# Substitutions in a minibinder against a CDI immunity protein

The target is a CDI immunity protein domain-containing protein from Pseudomonadota.

Target sequence: MNEYLFENINYENDDEWVLKDFFNSLHLQGKLLYGVDNIIKRCGFVINETYCHYPDLQDIDPEFHFEGIMFGVWEGEKIVPEAIGFKYTKLACEKYLKLHPEDSNKVNEFLEKILS

Starting binder: FEGLSDEEKKVVAEEKLGEGMKLLDEFYERFKDSENEEVREKAKKIYDIIKKVFRRTARYEDNPEAMLVIGENALNLRKMIRRFRDELKEMEQ

Folding the sequences together gives this model.
Amino acid sequence: MNEYLFENINYENDDEWVLKDFFNSLHLQGKLLYGVDNIIKRCGFVINETYCHYPDLQDIDPEFHFEGIMFGVWEGEKIVPEAIGFKYTKLACEKYLKLHPEDSNKVNEFLEKILS
Amino acid sequence: FEGLSDEEKKVVAEEKLGEGMKLLDEFYERFKDSENEEVREKAKKIYDIIKKVFRRTARYEDNPEAMLVIGENALNLRKMIRRFRDELKEMEQ
């Protein structure tokens, strides 16, 4: 069974490879549904070396003074517009559903929230 | 974390993160002045990344839904530090 949601990533030419690796990492660590739930709620989280942060302009730490959504893995970090973040979240859910049909109720619930 | 209140879980998670940070500092002190340049460079990279992860994990310690994950992160990151320590020792030999 294929454990990767996103395959054949072109690290040199894909400007969004961090997001693909991010969701692959969450899936491999058994945390995809947890991660998607937090993204939909606009809550940041960290799963070992893999993380997602939302901006907080009230934070003293200037690293949270950005626009969009921050995604990170061991090899890289990228801040993208919310539309791009939710595009890949939707794609990750769709790919997850194909590998894990037993979770269809939860995944479809997430997809409805993303599309609404 | 079974059988603990949310407040008790937060205290345990904070202690585990502190233990992890101490282990990370000991790891870096061990290798930062290694005579092997590759070991020094790898130790610095590992230190910087894991220190960032510990700090960012602590950011969400007030979120009750994150308590289990924070505990898992603290445990897994300590295991990673120990594995890297053993790897760097091997590189020095």
């Amino acid at each position: 069974m294929n454990e990767y949601l996103f395959e054949n990533i072109n690290y040199e030419n894909d400007d969004e490879w961090v997001l693909k690796d991010f969701f692959n990492s969450l899936h491999l660590q058994g945390k995809l549904l947890y991660g998607v739930d937090n993204i939909i709620k606009r809550c940041g989280f960290v799963i070992n070396e893999t993380y997602c942060h939302y901006p907080d302009l009230q934070d003293i730490d200037p690293e949270f003074h950005f626009e969009g959504i921050m995604f990170g893995v061991w090899e890289g970090e990228k801040i993208v517009p919310e539309a791009i973040g939710f595009k890949y979240t939707k794609l990750a859910c769709e790919k997850y559903l194909k590998l894990h049909p037993e979770d269809s109720n939860k995944v479809n619930e997430f997809l409805e929230k993303i599309l609404s | 974390f079974e059988g603990l209140s949310d407040e008790e879980k937060k205290v345990v998670a904070e202690e585990k993160l502190g233990e992890g940070m101490k282990l990370l500092d000991e790891f870096y002190e061990r290798f930062k002045d290694s005579e092997n340049e590759e070991v020094r460079e790898k130790a610095k990279k590992i230190y910087d990344i894991i220190k960032k992860v510990f700090r960012r994990t602590a950011r969400y310690e007030d979120n009750p839904e994150a308590m289990l994950v924070i505990g898992e992160n603290a445990l897994n990151l300590r295991k990673m530090i120990r594995r890297f320590r053993d790897e760097l020792k091997e590189m020095e030999q």

Nothing here is measured in a laboratory: all structures and outcomes are computed predictions.

## Candidate 1: p.Lys52Ser + p.Tyr60Leu

In silico, this candidate falls far behind the starting design. Both substitutions lie in binder helix 2, where Lys52 originally hydrogen-bonds to target Tyr51, while Tyr60 covers target Gly44, Phe45 and Val46 and hydrogen-bonds to His53. The variant cannot be placed reliably, so its contacts are unknown, and either substitution could be responsible.

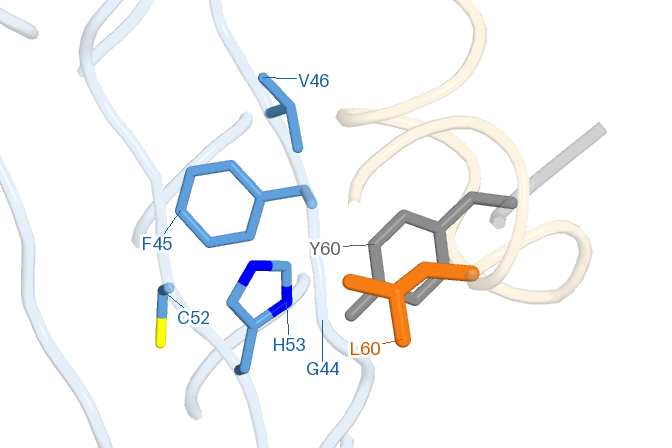
Binder p.Tyr60Leu, overlaid on the earlier pose near target Gly44, Phe45, Val46 and His53, with the old side chain gray, the new one orange and target residues blue. Here and below, any dashes link polar atoms that lie close in one sampled model; the discussion ignores those that don't recur across predictions.

## Candidate 2: p.Glu65Gly + p.Ala66Met

Computed binding goes down. In binder helix 3, Met66 reaches target Phe45, but Gly65 gives up the salt bridge to target Lys41. The new packing and the removal of a negative charge near target Asp37 apparently fail to compensate. Glycine may also destabilize the helix.

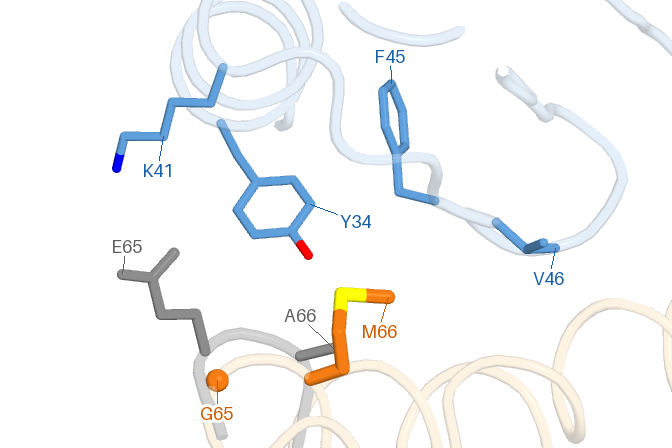
Binder p.Glu65Gly + p.Ala66Met beside target Tyr34, Lys41 and Phe45.

## Candidate 3: p.Arg59Met + p.Phe84Leu

The modelled interface deteriorates. In binder helix 2, Met59 stays against target Phe64 but cannot form arginine's salt bridges to Asp56 and Asp59. In helix 3, the smaller Leu84 only grazes target Trp74, against which phenylalanine rested. Either loss could matter.

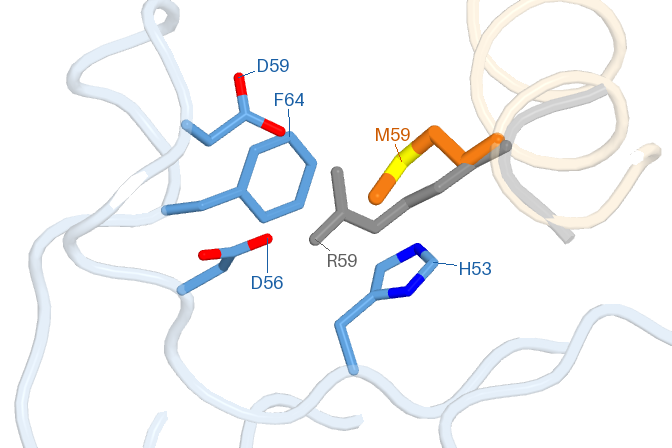
Binder p.Arg59Met with target Asp56, Asp59 and Phe64.

## Candidate 4: p.Arg59Met + p.Tyr60Ile

Computed binding is about level, and the starting design stays. Binder Met59 again loses its salt bridges but now lies against target His53, Glu63 and Phe64. Binder Ile60 retains packing with target Phe45, Val46 and His53, without tyrosine's hydrogen bond. Other contacts rearrange, including a new hydrogen bond from the binder's Arg56 backbone to target His53, which may help offset the losses.

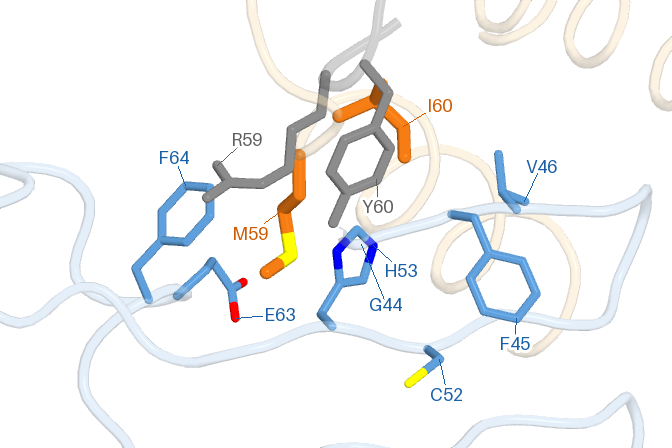
Binder p.Arg59Met + p.Tyr60Ile among target Phe45, Val46, His53, Glu63 and Phe64.

## Candidate 5: p.Ile50Val + p.Tyr60Ser

This pair underperforms severely in silico. It shrinks two side chains in binder helix 2: Ile50, which touched target Trp74, and Tyr60, which covered the patch around target Val46. No dependable bound arrangement emerges, so lost packing is only a plausible explanation.

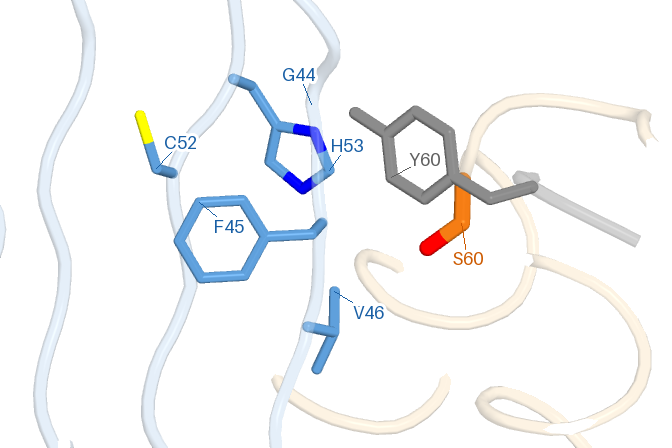
Binder p.Tyr60Ser with target Gly44, Phe45, Val46 and His53.

## Candidate 6: p.Arg56Tyr + p.Asn73Asp

The modelled interface improves greatly, and both substitutions are carried forward in the best design so far. In binder helix 2, Arg56 formed salt bridges with target Glu63 and Glu77 and a hydrogen bond to Tyr51. The tyrosine gives these up, keeps the packing against target Tyr51 and His53, extends it to Glu63 and Phe64, and hydrogen-bonds to Glu63. A ring with a polar tip seems well suited to this aromatic patch with its acidic edge.

In binder helix 3, Asp73 keeps asparagine's hydrogen bond to the target backbone at Asn48 but loses the one at Val46. Neither substitution is tested alone, so the gain belongs to the pair.

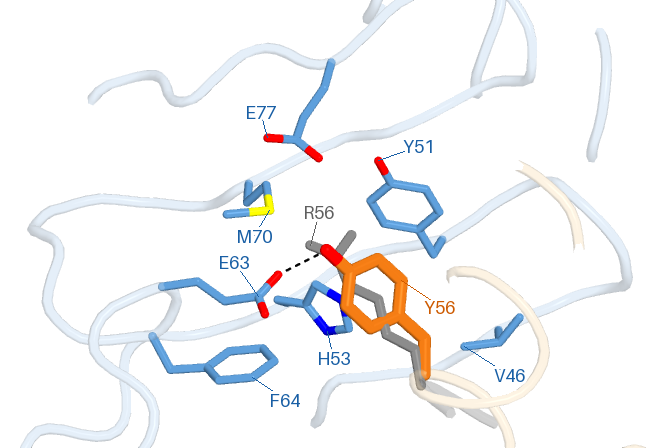
Binder p.Arg56Tyr among target Tyr51, His53, Glu63, Phe64 and Glu77.

## Candidate 7: p.Glu65Ala + p.Leu77Lys

Against the new best design, computed binding drops. In binder helix 3, Lys77 adds a hydrogen bond to the backbone of target Asn48, but Ala65 loses the salt bridge to target Lys41. Binder Asp73 also loses its packing against target Ile47 and Asn48, perhaps disturbed by the nearby lysine.

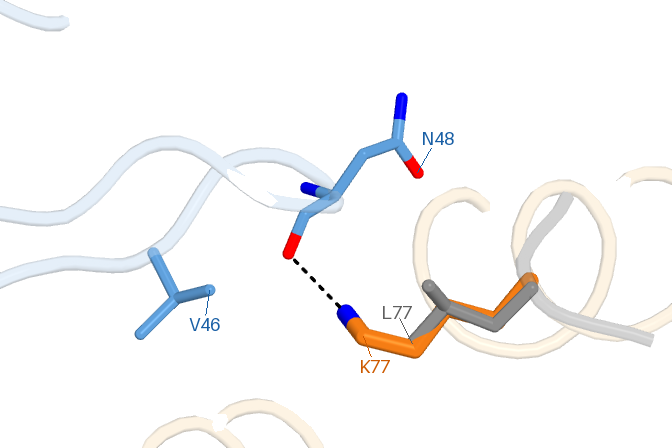
Binder p.Leu77Lys next to target Val46 and Asn48.

## Candidate 8: p.Asp73Leu + p.Leu77Phe

The modelled interface deteriorates sharply. Binder Phe77 still touches target Asn48, and binder Leu73 lies along target Val46, Ile47 and Asn48. Leucine, however, cannot make aspartate's hydrogen bond to the target backbone. Covering a polar group without giving it a partner may be costly, as may the added bulk at position 77.

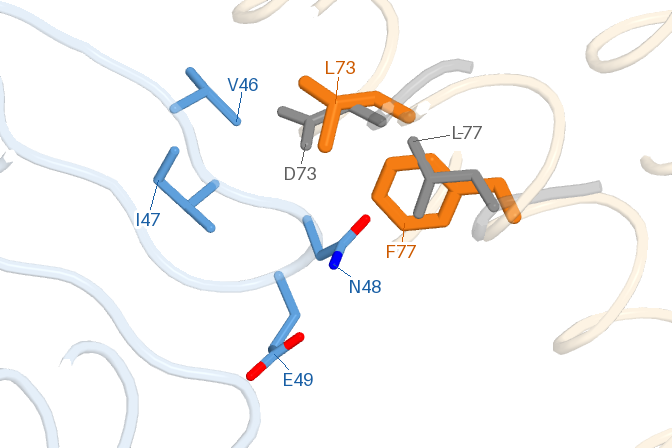
Binder p.Asp73Leu + p.Leu77Phe with target Val46, Ile47 and Asn48.

## Candidate 9: p.Ile49Val + p.Asp73Thr

Performance in silico is essentially unchanged, and neither substitution is kept. Val49, in binder helix 2, still meets target Trp74. Binder Thr73 loses contact with target Ile47 but preserves the hydrogen bond to the Asn48 backbone, suggesting that this bond matters more than a negative charge.

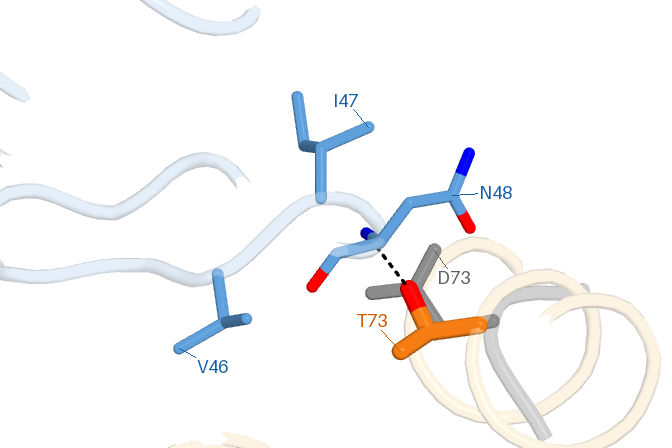
Binder p.Asp73Thr beside target Val46, Ile47 and Asn48.

## Candidate 10: p.Tyr56Leu + p.Asp73Thr

Computed binding falls steeply. Binder Leu56 still contacts target Tyr51, His53 and Phe64, but loses both the packing and the hydrogen bond with Glu63. Binder Thr73 behaves as in candidate 9, where it is tolerated, so losing the tyrosine is the likelier cause.

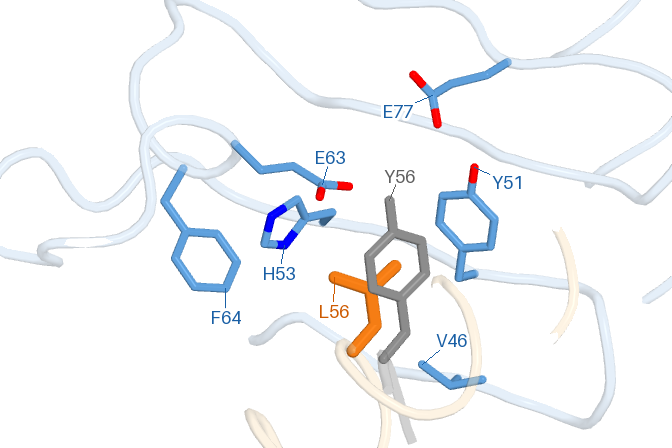
Binder p.Tyr56Leu among target Tyr51, His53, Glu63 and Phe64.

## Candidate 11: p.Arg59Lys + p.Leu77Ala

This candidate underperforms by a wide margin in silico. Binder Lys59 retains arginine's salt bridges to target Asp56 and Asp59 and its contact with Phe64. Binder Ala77, in contrast, no longer reaches target Asn48, which points to the shortened side chain at position 77.

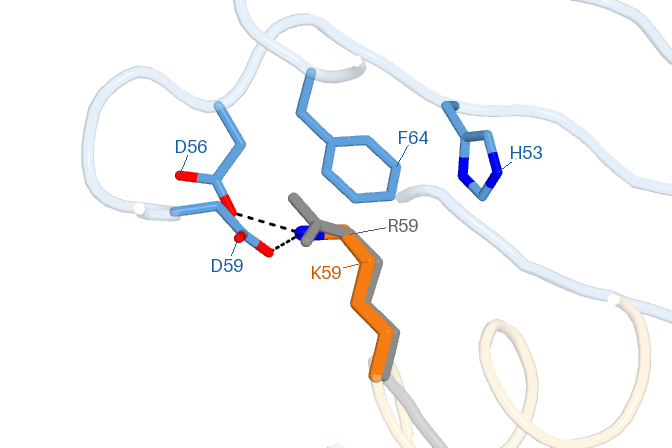
Binder p.Arg59Lys near target Asp56, Asp59 and Phe64.

## Candidate 12: p.Ile50Arg + p.Asp73Leu

A large drop in computed binding results. The binder's placement is too uncertain for its new contacts to be read. Arginine puts a charge where binder Ile50 met target Trp74, and leucine again removes the side chain that bonded to the target's Asn48 backbone. Both could contribute.

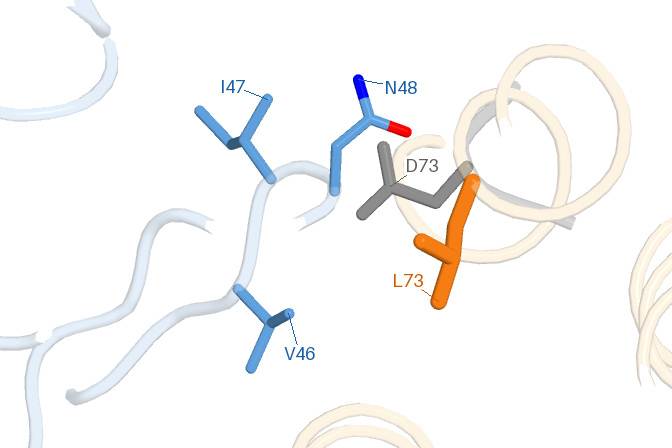
Binder p.Asp73Leu with target Val46, Ile47 and Asn48.

## Candidate 13: p.Arg59Leu + p.Asn76Tyr

The modelled interface becomes much poorer. Binder Leu59 still touches target Phe64 but offers no charge to Asp56 and Asp59. In helix 3, Tyr76 contacts target Asn48 as asparagine did, yet binder Leu77 loses that residue, and binder Glu65 loses its salt bridge to target Lys41. The damage may therefore involve both helices.

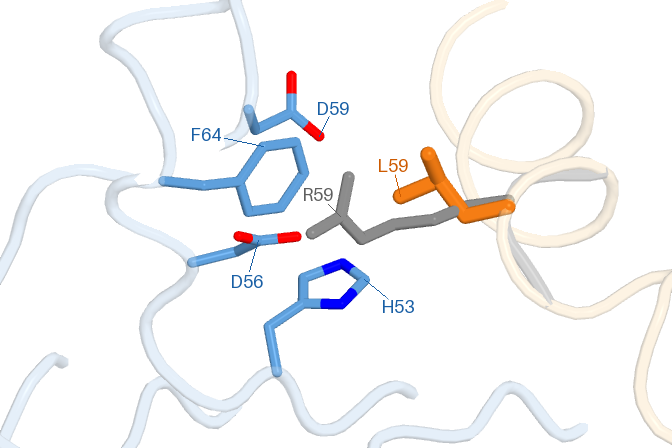
Binder p.Arg59Leu beside target Asp56, Asp59 and Phe64.

## Candidate 14: p.Ile49His + p.Arg59Tyr

In silico, the pair underperforms heavily. Binder His49 stays against target Trp74 and adds a hydrogen bond to the Glu49 backbone. Binder Tyr59 hydrogen-bonds to target Asp56, but the salt bridges disappear, as does the hydrogen bond from binder Lys52 to target Tyr51. The new bonds seem a poor trade.

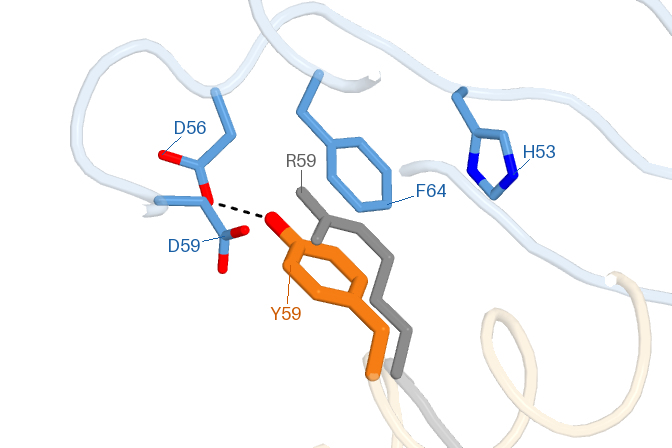
Binder p.Arg59Tyr with target Asp56, Asp59 and Phe64.

## Candidate 15: p.Arg59Val + p.Phe84Tyr

Computed binding goes far down. Binder Tyr84 maintains the contact with target Trp74, while binder Val59 touches only target Phe64. Leaving target Asp56 and Asp59 without their positive partner is the most visible explanation, although a cost from the added hydroxyl cannot be excluded.

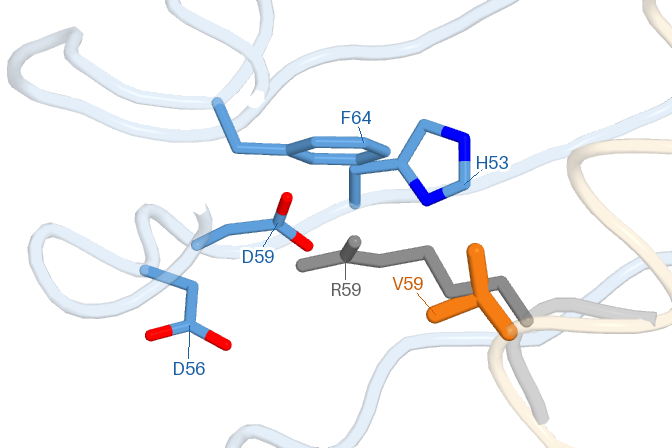
Binder p.Arg59Val near target Asp56, Asp59 and Phe64.

## Candidate 16: p.Ile50Glu + p.Tyr56Ile

Here the modelled interface deteriorates. Binder Glu50 leaves target Trp74 and sits near target Glu49, where the like charges probably repel. Binder Ile56 contacts target Val46, Tyr51 and His53 but no longer reaches Glu63 or Phe64, consistent with a need for tyrosine's length and hydroxyl.

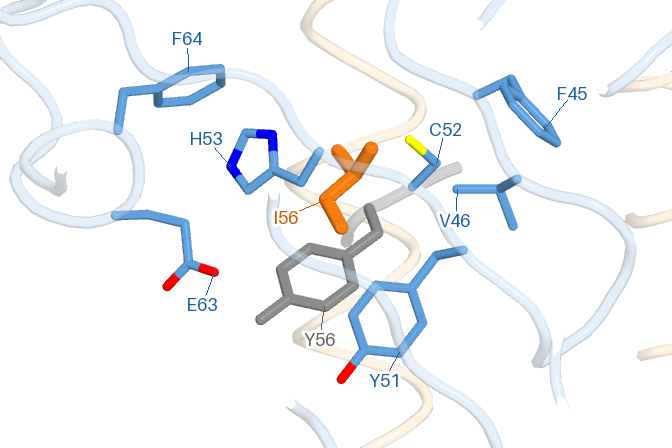
Binder p.Tyr56Ile among target Val46, Tyr51, His53, Glu63 and Phe64.

## Candidate 17: p.Thr57Asn + p.Arg59Lys

This candidate outperforms the best design so far in silico, and both substitutions are carried forward. In binder helix 2, Asn57 rests against target Val46, which threonine only brushed, and Lys59 preserves the salt bridges to target Asp56 and Asp59. Binder Val53 and Tyr56 also gain contacts with target Tyr51 and Val46, respectively.

Closer packing may explain the gain, though neither substitution is isolated. The result also supports Ala77, rather than Lys59, as the problem in candidate 11.

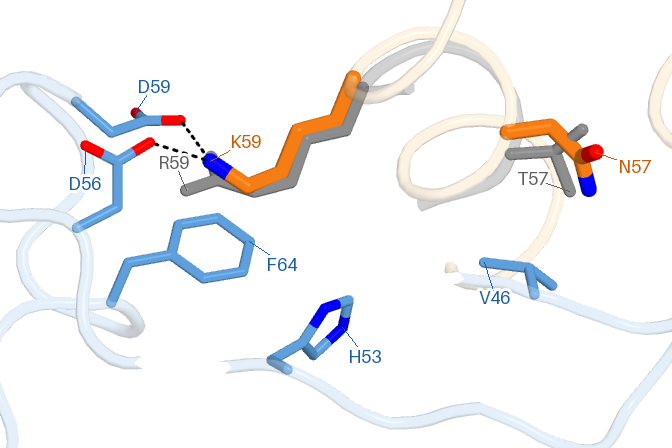
Binder p.Thr57Asn + p.Arg59Lys with target Val46, Asp56, Asp59 and Phe64.

## Candidate 18: p.Tyr56Arg + p.Glu72Leu

Computed binding drops sharply. Binder Arg56 forms a salt bridge with target Glu63 but lacks tyrosine's packing against Val46 and Phe64, and binder Ile50 and Lys52 lose target Trp74 and Tyr51, respectively. In helix 3, Leu72 forfeits the salt bridge to target Lys31, so the decline cannot be assigned to position 56 alone.

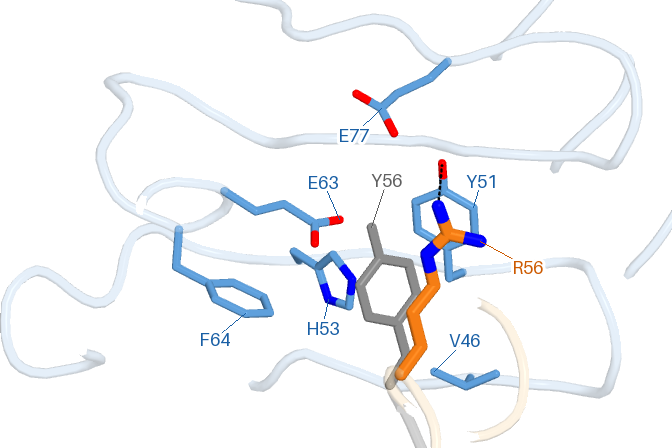
Binder p.Tyr56Arg among target Val46, Tyr51, His53, Glu63 and Phe64.

## Candidate 19: p.Lys22Glu + p.Val53Thr

The modelled interface fares about the same, and the pair is not kept. Position 22, in binder helix 1, makes no lasting target contact with either charge. In helix 2, Thr53 touches target Asn48 in place of Glu49 and Tyr51. Binder Lys52 and Tyr60 lose their contacts with target Glu77 and Val46, respectively, and the contacts do not explain why this costs so little.

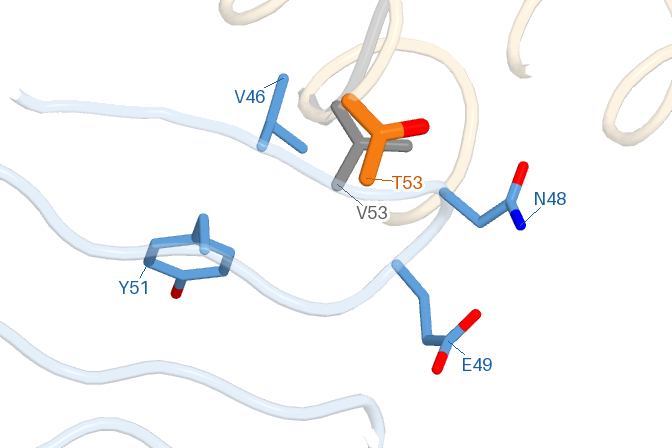
Binder p.Val53Thr beside target Asn48, Glu49 and Tyr51.

## The final design and what the target wants

The best design overall is candidate 17, which far outperforms the start in silico and has a confidently predicted interface. It carries p.Arg56Tyr + p.Thr57Asn + p.Arg59Lys + p.Asn73Asp.

Final binder: FEGLSDEEKKVVAEEKLGEGMKLLDEFYERFKDSENEEVREKAKKIYDIIKKVFRYNAKYEDNPEAMLVIGEDALNLRKMIRRFRDELKEMEQ

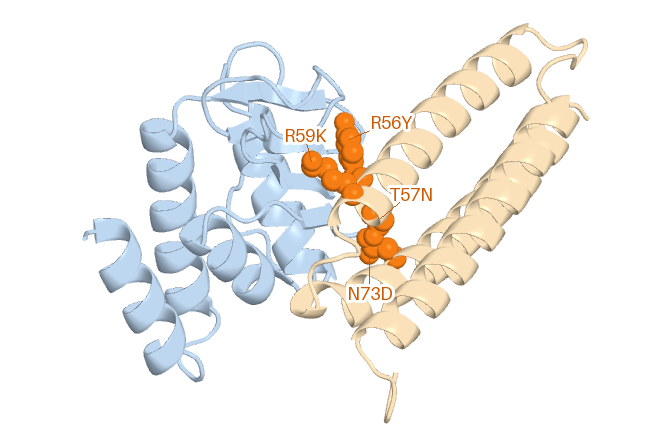
The final complex, with the target pale blue, the binder pale orange and the side chains that differ from the start as orange spheres.

On binder helix 2, the predictions favor tyrosine at position 56, spanning target Tyr51, His53 and Phe64 and bonding to Glu63. They also favor lysine or arginine at binder position 59, facing target Asp56 and Asp59, although methionine paired with Ile60 is tolerated in the starting design. Binder position 60 appears to need a sizeable side chain over target Phe45 and Val46, and binder Asn57, tested only with Lys59, adds packing nearby.

On binder helix 3, the predictions favor a small polar residue at 73, such as aspartate or threonine, that can bond to the target's Asn48 backbone, with leucine beside it at 77. The best design also keeps Glu65 and Glu72 opposite target Lys41 and Lys31, Lys52 against target Tyr51, and hydrophobic residues at 46, 49, 50 and 84 around target Trp74.

Because all substitutions come in pairs, these preferences are inferences. Within that limit, the predictions argue against a charge at binder position 50, serine at 60, leucine at 73, alanine at 77, replacing Tyr56, and giving up the salt bridges at 59, 65 or 72.